User: The target is a glutaredoxin from Thermoactinomycetaceae.

Target sequence: MNNQQVTLLTHPGCFGGRRARNYLKNQRIPFEEIHWSEIPSEFRNKLNSLVVVSPTILVGNRVLRGFDSDQFQQVYHQQVKDE

Starting binder sequence: SEEEEKEEEEKKLNELQKKLNKLKEELKKKGKVNSMIVLAQDGKVSILFILRFKNKKGETVKGHVSKTYEEKKYTPDEVVADMRREIEKEIEKN

Predicted structure:
């Protein structure tokens, strides 16, 4: 199973966003970056976020709030158990 | 069985995600799409394309297309075709 889509959702000037961006570049993981202001409010609600967290990282259909490289690597490479 | 149904649904979702990524890359190369988000939850797939394209006057325009599909009602090919049509329609009216 290939989980290839990585999306970084950020506010401009976010330190955590910069750390996440640098990590993804260093790991040579393809990703796209979207500023939260570019996302329609109705779609933001589907991300189940009452507070816009920067960075938020989408890995396939999974949502990571904040950047933790160990957490990211487990999600990006792990087999997903269906619950 | 219930396990076979879950595996088939996962395969269908993976196929859809791959095809949507291909559509996104095609449209990015044509200068029409900036990014895409796919979210699968509760038997539905919500898709957002963020658009950036040149209108009829040559001006750069930003827009978006968002739709939600029930996974049981549509094949991946049907979803991709519908999203392509909606994106082209949004670009056409600008």

All structures and binding effects here are predictions from computer-modelled interfaces, not measurements.

What do Asn21Asp, Met36Leu and Leu39Ser do to the binder?

Advisor: This variant is predicted to bind more weakly. On the binder's first strand, Leu39 rests against target Lys46, and serine trades that packing for a hydrogen bond to the lysine's backbone. Leu36 also loses methionine's faint contacts, while position 21 stays marginal. Lost nonpolar contact may be the cost, and the starting sequence remains the parent.

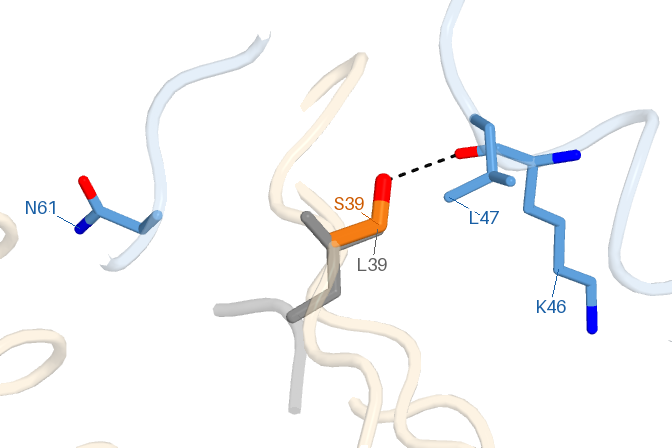
Leu39Ser near target Lys46, Leu47 and Asn61, with the old side chain gray, the new one orange and target residues blue. Only one of the repeated predictions is pictured each time, with dashes for its possible hydrogen bonds; the discussion ignores those that don't recur across predictions.

User: What about Glu10Arg, Gln17Arg and Leu39Phe?

Advisor: Together they are predicted to boost binding, and this becomes the parent sequence. Phe39 lies against target Leu47, Asn61 and Val63, a largely nonpolar patch suited to a broad ring. Arg17, on the first helix, hydrogen-bonds to target Asn61, which glutamine only grazed. Arg10 makes no lasting contact. Either new interaction could outweigh the loss of binder Lys24's hydrogen bond to target Gln5.

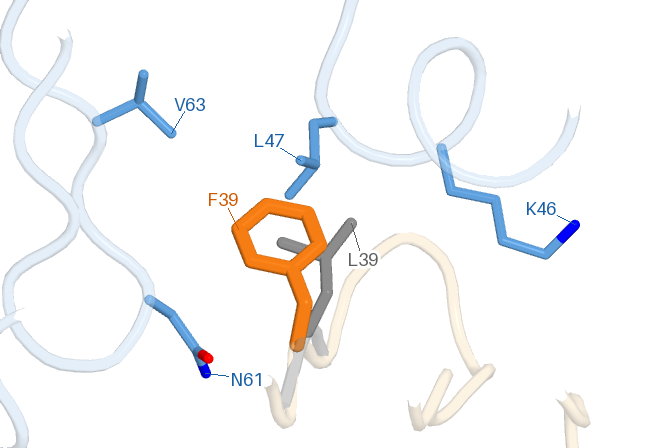
Leu39Phe with target Lys46, Leu47, Asn61 and Val63.

User: How does a variant with Ser35Leu, Phe39Leu and Glu71Lys fare?

Advisor: It comes out behind in the prediction. Leu39 keeps target Leu47 but no longer reaches Asn61 or Val63, a plausible cost of removing the ring. Leu35 adds contact with target Glu32, though binder Lys24 stops packing there and binder Ile37 leaves target Ile34. Loop position 71 stays off the interface.

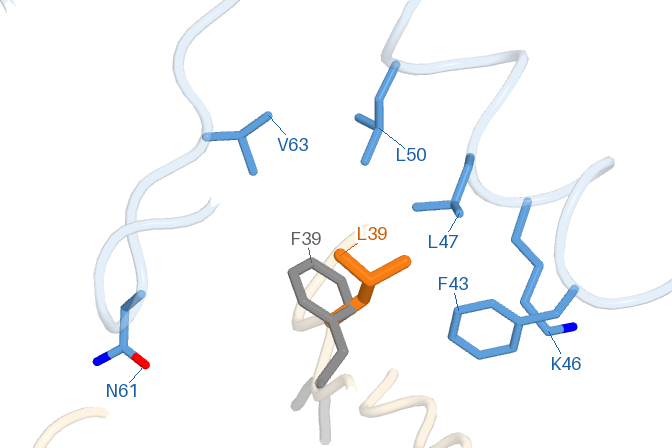
Phe39Leu with target Phe43, Leu47, Asn61 and Val63.

User: And Ile37Glu alone?

Advisor: That is predicted to be strongly deleterious, and the binder can no longer be placed reliably. Ile37, on the first strand, nestles among target Ile34, Phe43 and Leu58. Glutamate would bring a charge into this greasy hollow, probably shedding water with no opposite charge to compensate.

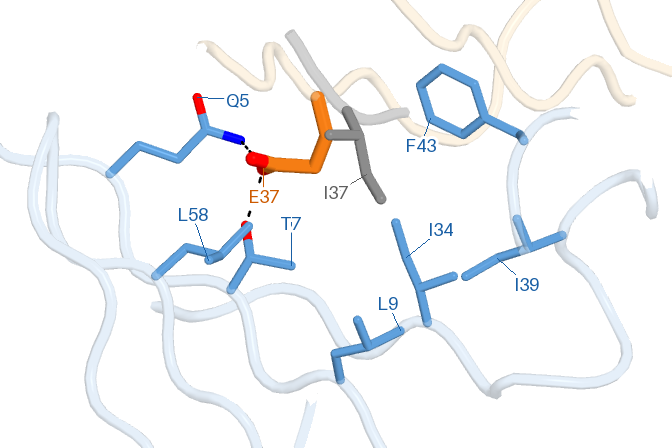
Ile37Glu among target Ile34, Ile39, Phe43 and Leu58.

User: What happens with Ile37Thr and Lys44Ile?

Advisor: The pair is predicted to be beneficial and joins the parent sequence. Threonine is branched like isoleucine and still touches target Ile34 and Phe43. It gives up Leu58 but packs against and hydrogen-bonds to target Thr7, so a small, uncharged polar group seems to suit the hollow. Position 44 contacts nothing on the target, making Thr37 the likelier contributor, though it is not tested alone.

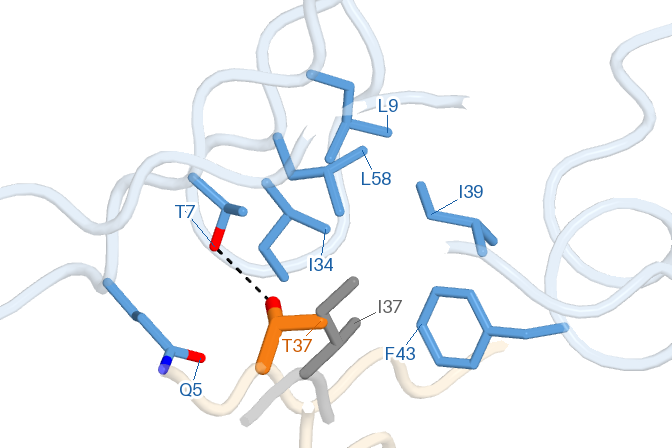
Ile37Thr with target Thr7, Ile34, Phe43 and Leu58.

User: What do Lys24Ile, Ile47Leu and Ile50Tyr do?

Advisor: They are predicted to diminish binding sharply, leaving no dependable binding geometry. Isoleucine cannot preserve the salt bridge from binder Lys24 to target Glu32. On the second strand, tyrosine may be too bulky where Ile50 meets target Ile34 and Glu38, while Ile47 only brushes target Phe43. The blame cannot be apportioned.

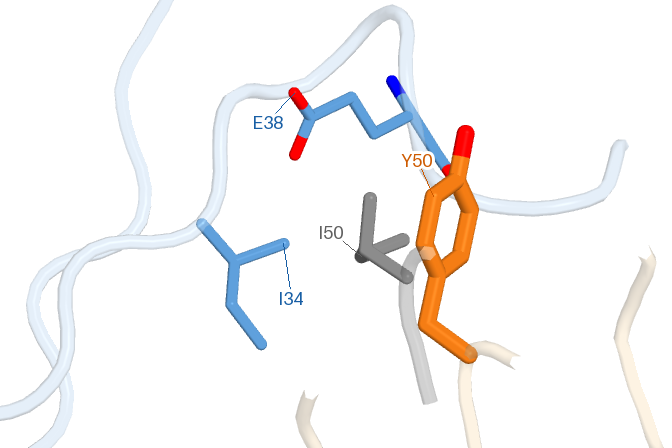
Ile50Tyr beside target Ile34 and Glu38.

User: How about Lys6Arg, Arg17Lys and Asn34Leu?

Advisor: This variant falls far behind in the prediction, with its placement uncertain. In the parent, Arg17 hydrogen-bonds to target Gln5 and Asn61, a span that lysine's single amino group may not cover. Binder Lys6 is off the interface and Asn34 only skims target Glu32, although effects on the binder's own fold remain possible.

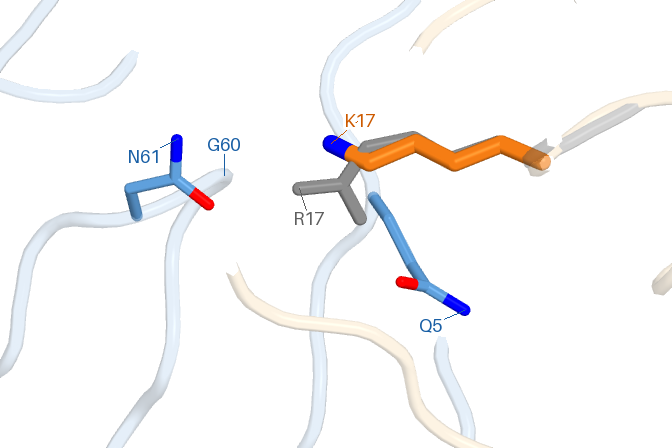
Arg17Lys near target Gln5, Gly60 and Asn61, with the variant laid onto the parent's pose.

User: What is the effect of Lys6Glu, Lys24Arg and Ser35Tyr?

Advisor: Much weaker binding is predicted. Arg24 keeps the salt bridge to target Glu32 but loses lysine's packing, and Glu6 makes no contact. Tyr35 hydrogen-bonds to target Thr7 and leans on Thr7 and Ile34, while binder Thr37 loses those same interactions. The large ring appears to displace its neighbor.

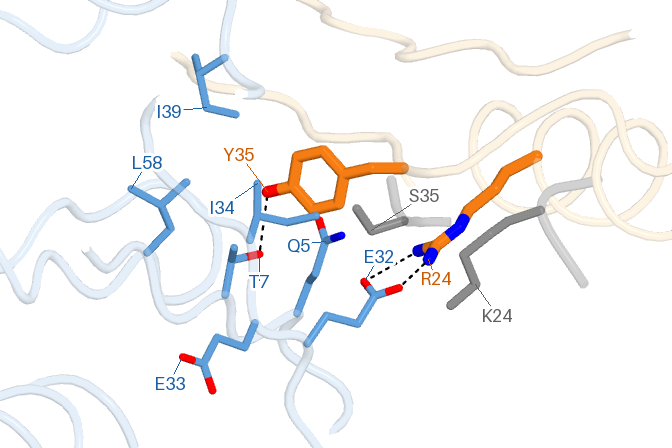
Ser35Tyr and Lys24Arg with target Thr7, Glu32 and Ile34.

User: And Arg10Glu with Leu13Asp?

Advisor: These are predicted to be neutral, so the parent stays. Both sit on the first helix. Glu10 drops arginine's glancing contact with target Val80 and Lys81, and Asp13 gains a hydrogen bond to target Asn61. The effects may be small or may cancel, since an exposed hydrogen bond competes with water.

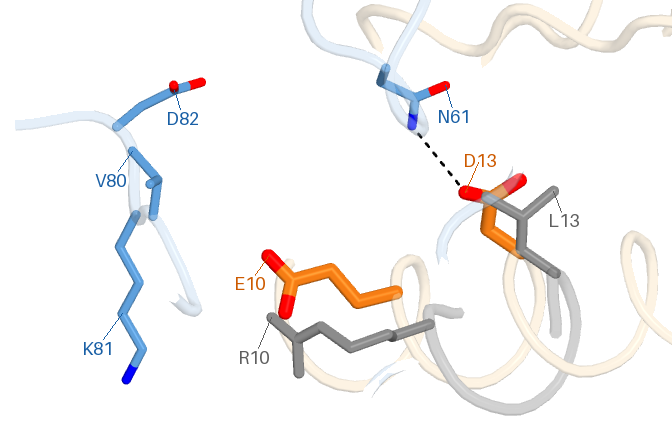
Arg10Glu and Leu13Asp near target Asn61, Val80 and Lys81.

User: What about Phe39Pro, Ala40Asp and Leu48Gln?

Advisor: The prediction is strongly deleterious, with no trustworthy arrangement of the complex. Proline removes the ring covering target Phe43, Lys46, Leu47, Asn61 and Val63, and tends to disrupt strands. Asp40 adds charge where the binder's backbone bonds to target Asn61. Gln48 puts a polar group where leucine covers target Ile39, Pro40 and Phe43. Any of these could hurt.

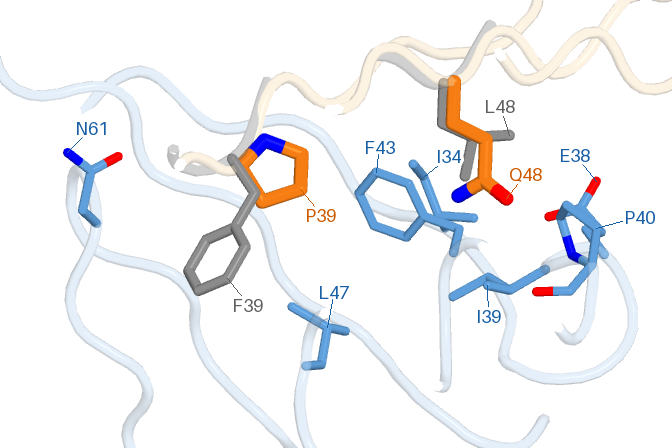
Phe39Pro and Leu48Gln near target Ile39, Pro40, Phe43 and Leu47, with the variant laid onto the parent's pose.

User: How do Met36Thr, Thr37Leu and Phe39Leu compare with the parent?

Advisor: They come out behind in the prediction. Position 36 keeps its backbone hydrogen bond to target Glu32, which needs no particular side chain. Leu37 reaches target Ile39 but cannot hydrogen-bond to Thr7, and Leu39 retains only target Phe43 and Leu47. The missing hydroxyl and ring are both plausible causes.

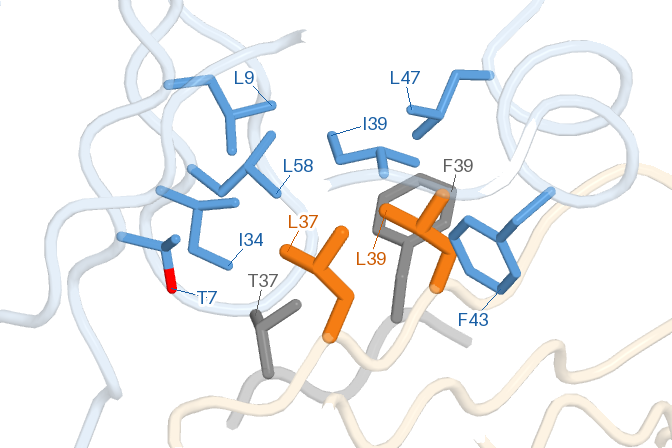
Thr37Leu and Phe39Leu with target Thr7, Ile39, Phe43 and Leu47.

User: What does Phe39Ile do by itself?

Advisor: It is predicted to bind far more weakly. Isoleucine touches target Phe43, Leu47 and Leu58 but leaves Lys46, Asn61 and Val63. The hydrogen bonds from binder Thr37 to target Thr7 and from binder Ala40 to target Asn61 also disappear. Being hydrophobic is evidently not enough, and the flat ring may help seat the whole strand.

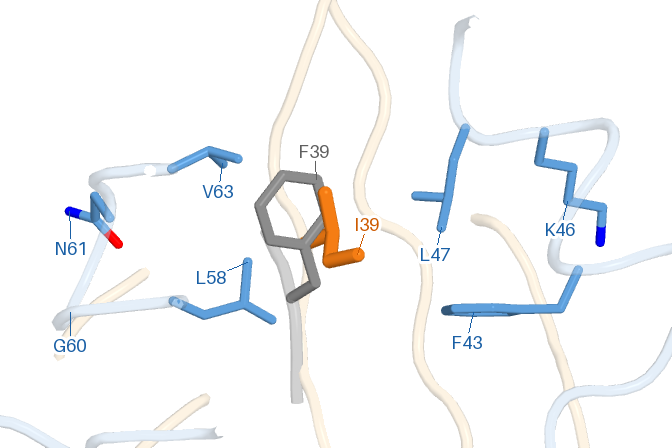
Phe39Ile with target Phe43, Leu47, Leu58, Asn61 and Val63.

User: And Ile47Phe?

Advisor: This substitution is predicted to diminish binding greatly. Both side chains barely reach target Phe43, and binder Thr68 even gains contact with target Lys46, so the contacts do not explain the result. Isoleucine may instead support the binder's own fold.

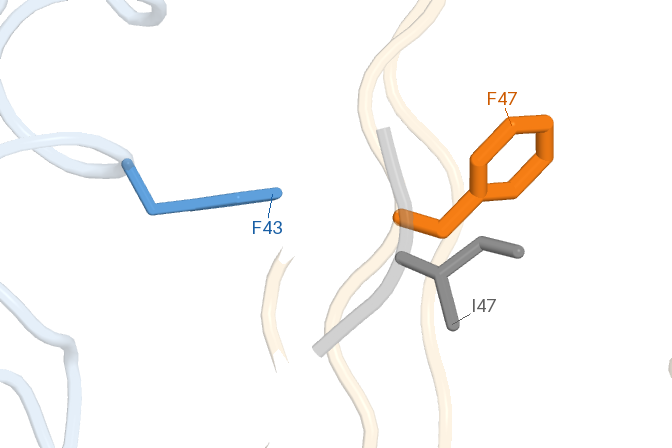
Ile47Phe near target Phe43.

User: What happens with Phe39Asn and Ser46Phe?

Advisor: The variant lands far behind in the prediction. Asn39 hydrogen-bonds to the backbone of target Gly60 but gives up all of the ring's packing. Phe46, on the second strand, touches target Phe43 and Lys46, yet a ring there apparently cannot stand in for one at 39.

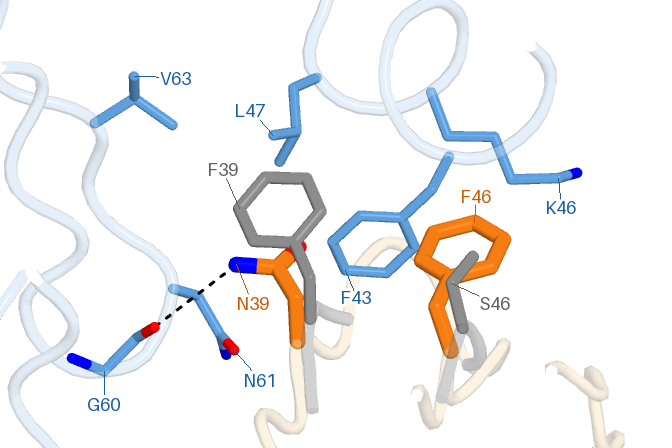
Phe39Asn and Ser46Phe with target Phe43, Lys46 and Gly60.

User: How about Asn34Gln, Ala40Leu and Ile47Thr?

Advisor: These are predicted to be deleterious. The longer Gln34 gains a hydrogen bond to target Glu38, Leu40 preserves the backbone bond to target Asn61, and Thr47 still only skims target Phe43. Nothing in the contacts accounts for the decline, though losing Ile47 is again a suspect.

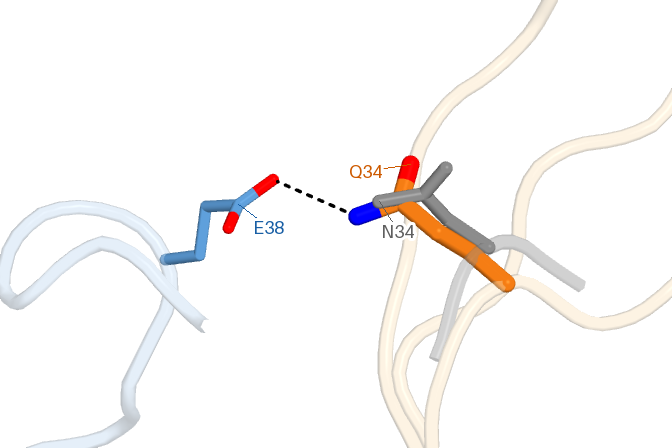
Asn34Gln beside target Glu38.

User: What does Lys24Gln do alone?

Advisor: It is predicted to diminish binding. Lysine packs against target Glu32 and pairs with its negative charge, whereas neutral glutamine offers only a hydrogen bond. A new salt bridge from binder Lys62 to target Glu38 does not make up the difference, suggesting that positive charge at 24 matters.

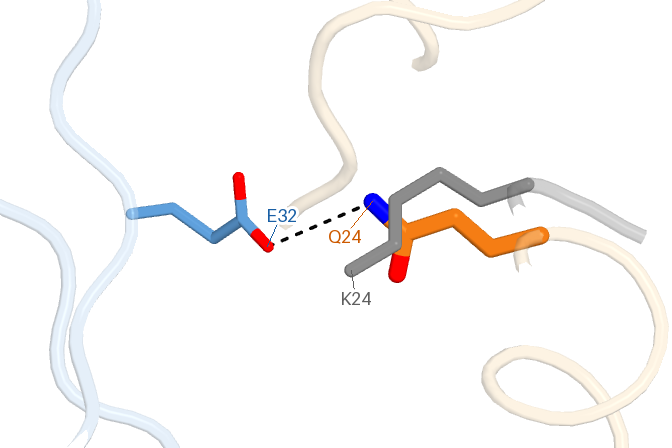
Lys24Gln beside target Glu32.

User: And Arg10His with Ile47Glu?

Advisor: Weaker binding is predicted. His10 loses the faint contact with target Val80 and Lys81, and Glu47 remains marginal. The binder shifts, gaining a backbone bond from Ser35 to target Glu32 but pulling Thr37 off target Thr7. Since position 10 changed earlier in a neutral variant, the charge at 47 seems the likelier cause.

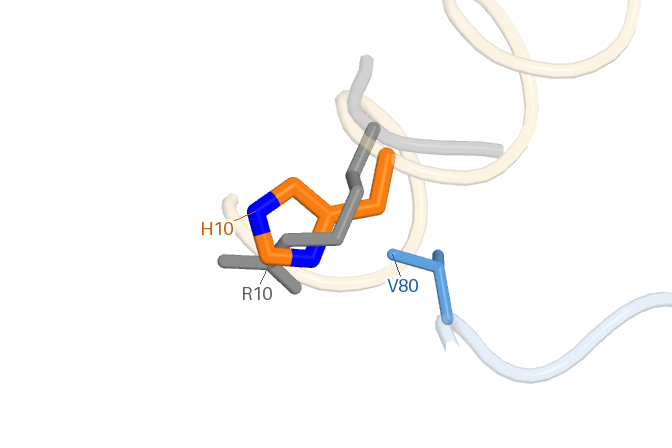
Arg10His near target Val80, with the parent binder laid onto the new pose.

User: What is the effect of Val38Thr?

Advisor: It is predicted to bind more tightly and becomes the parent sequence. Valine bonds to target Gln5 only through its backbone. Threonine keeps that bond and the branched shape that suits a strand, and adds a side-chain hydrogen bond to Gln5. Binder Thr37 now bonds to Gln5 too, and this network appears to outweigh losing binder Ala40's backbone bond to target Asn61.

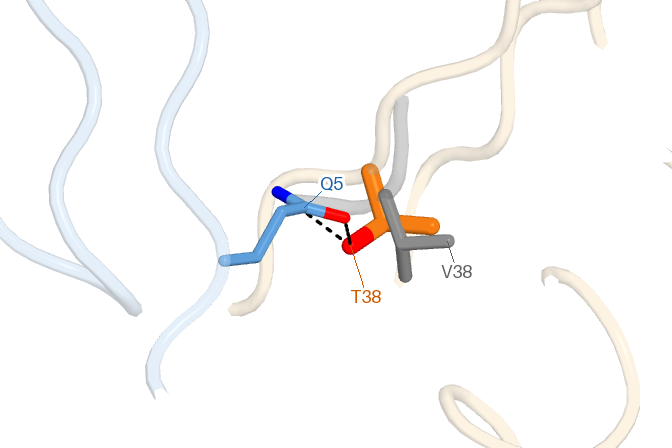
Val38Thr beside target Gln5.

User: What about Lys11Glu, Lys28Leu and Thr38Ile?

Advisor: They are predicted to be strongly deleterious. Leu28, on the first helix, forfeits a salt bridge to target Glu32. Ile38 loses its hydrogen bonds to target Gln5, as does Thr37, although binder Arg17 and Met36 pick up bonds there. Position 11 is off the interface. Both the lost charge pair and the rearranged network could contribute.

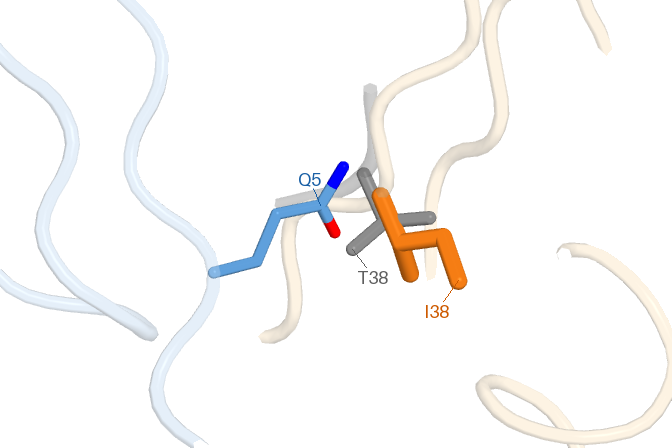
Thr38Ile beside target Gln5.

User: Which design is best overall?

Advisor: The one carrying Glu10Arg, Gln17Arg, Ile37Thr, Val38Thr, Leu39Phe and Lys44Ile. It comes out far ahead of the start in the prediction, with a confidently modelled interface.

Its sequence is: SEEEEKEEERKKLNELRKKLNKLKEELKKKGKVNSMTTFAQDGIVSILFILRFKNKKGETVKGHVSKTYEEKKYTPDEVVADMRREIEKEIEKN

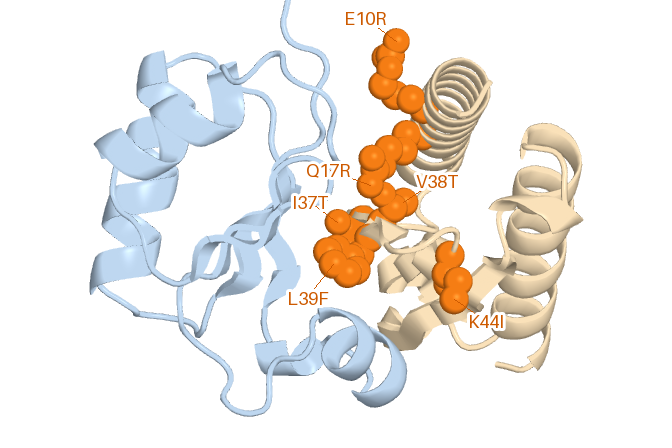
The final complex, with the target pale blue, the binder pale orange and side chains that differ from the start as orange spheres.

User: What does this target want from a binder?

Advisor: The predictions favor a first strand that combines hydrogen bonding with nonpolar packing. Position 39 does best with phenylalanine, spread across target Phe43, Lys46, Leu47, Asn61 and Val63. Position 37 suits a small, branched, uncharged side chain, with threonine bonding to target Gln5 and Thr7 while touching Ile34 and Phe43. Position 38 favors threonine for its hydroxyl, which meets target Gln5.

On the helix, the predictions favor lysine at 24 for target Glu32. From combined substitutions only, they also point to lysine at 28, arginine at 17 for target Asn61, and aliphatic residues at 48 and 50 over target Ile34, Ile39, Pro40 and Phe43.

They disfavor negative charge at 37, smaller or polar replacements for the ring at 39, and probably bulk at 35. Ile47 is best left alone despite its slight contact, and an added hydrogen bond is unlikely to repay the loss of broad packing or a salt bridge.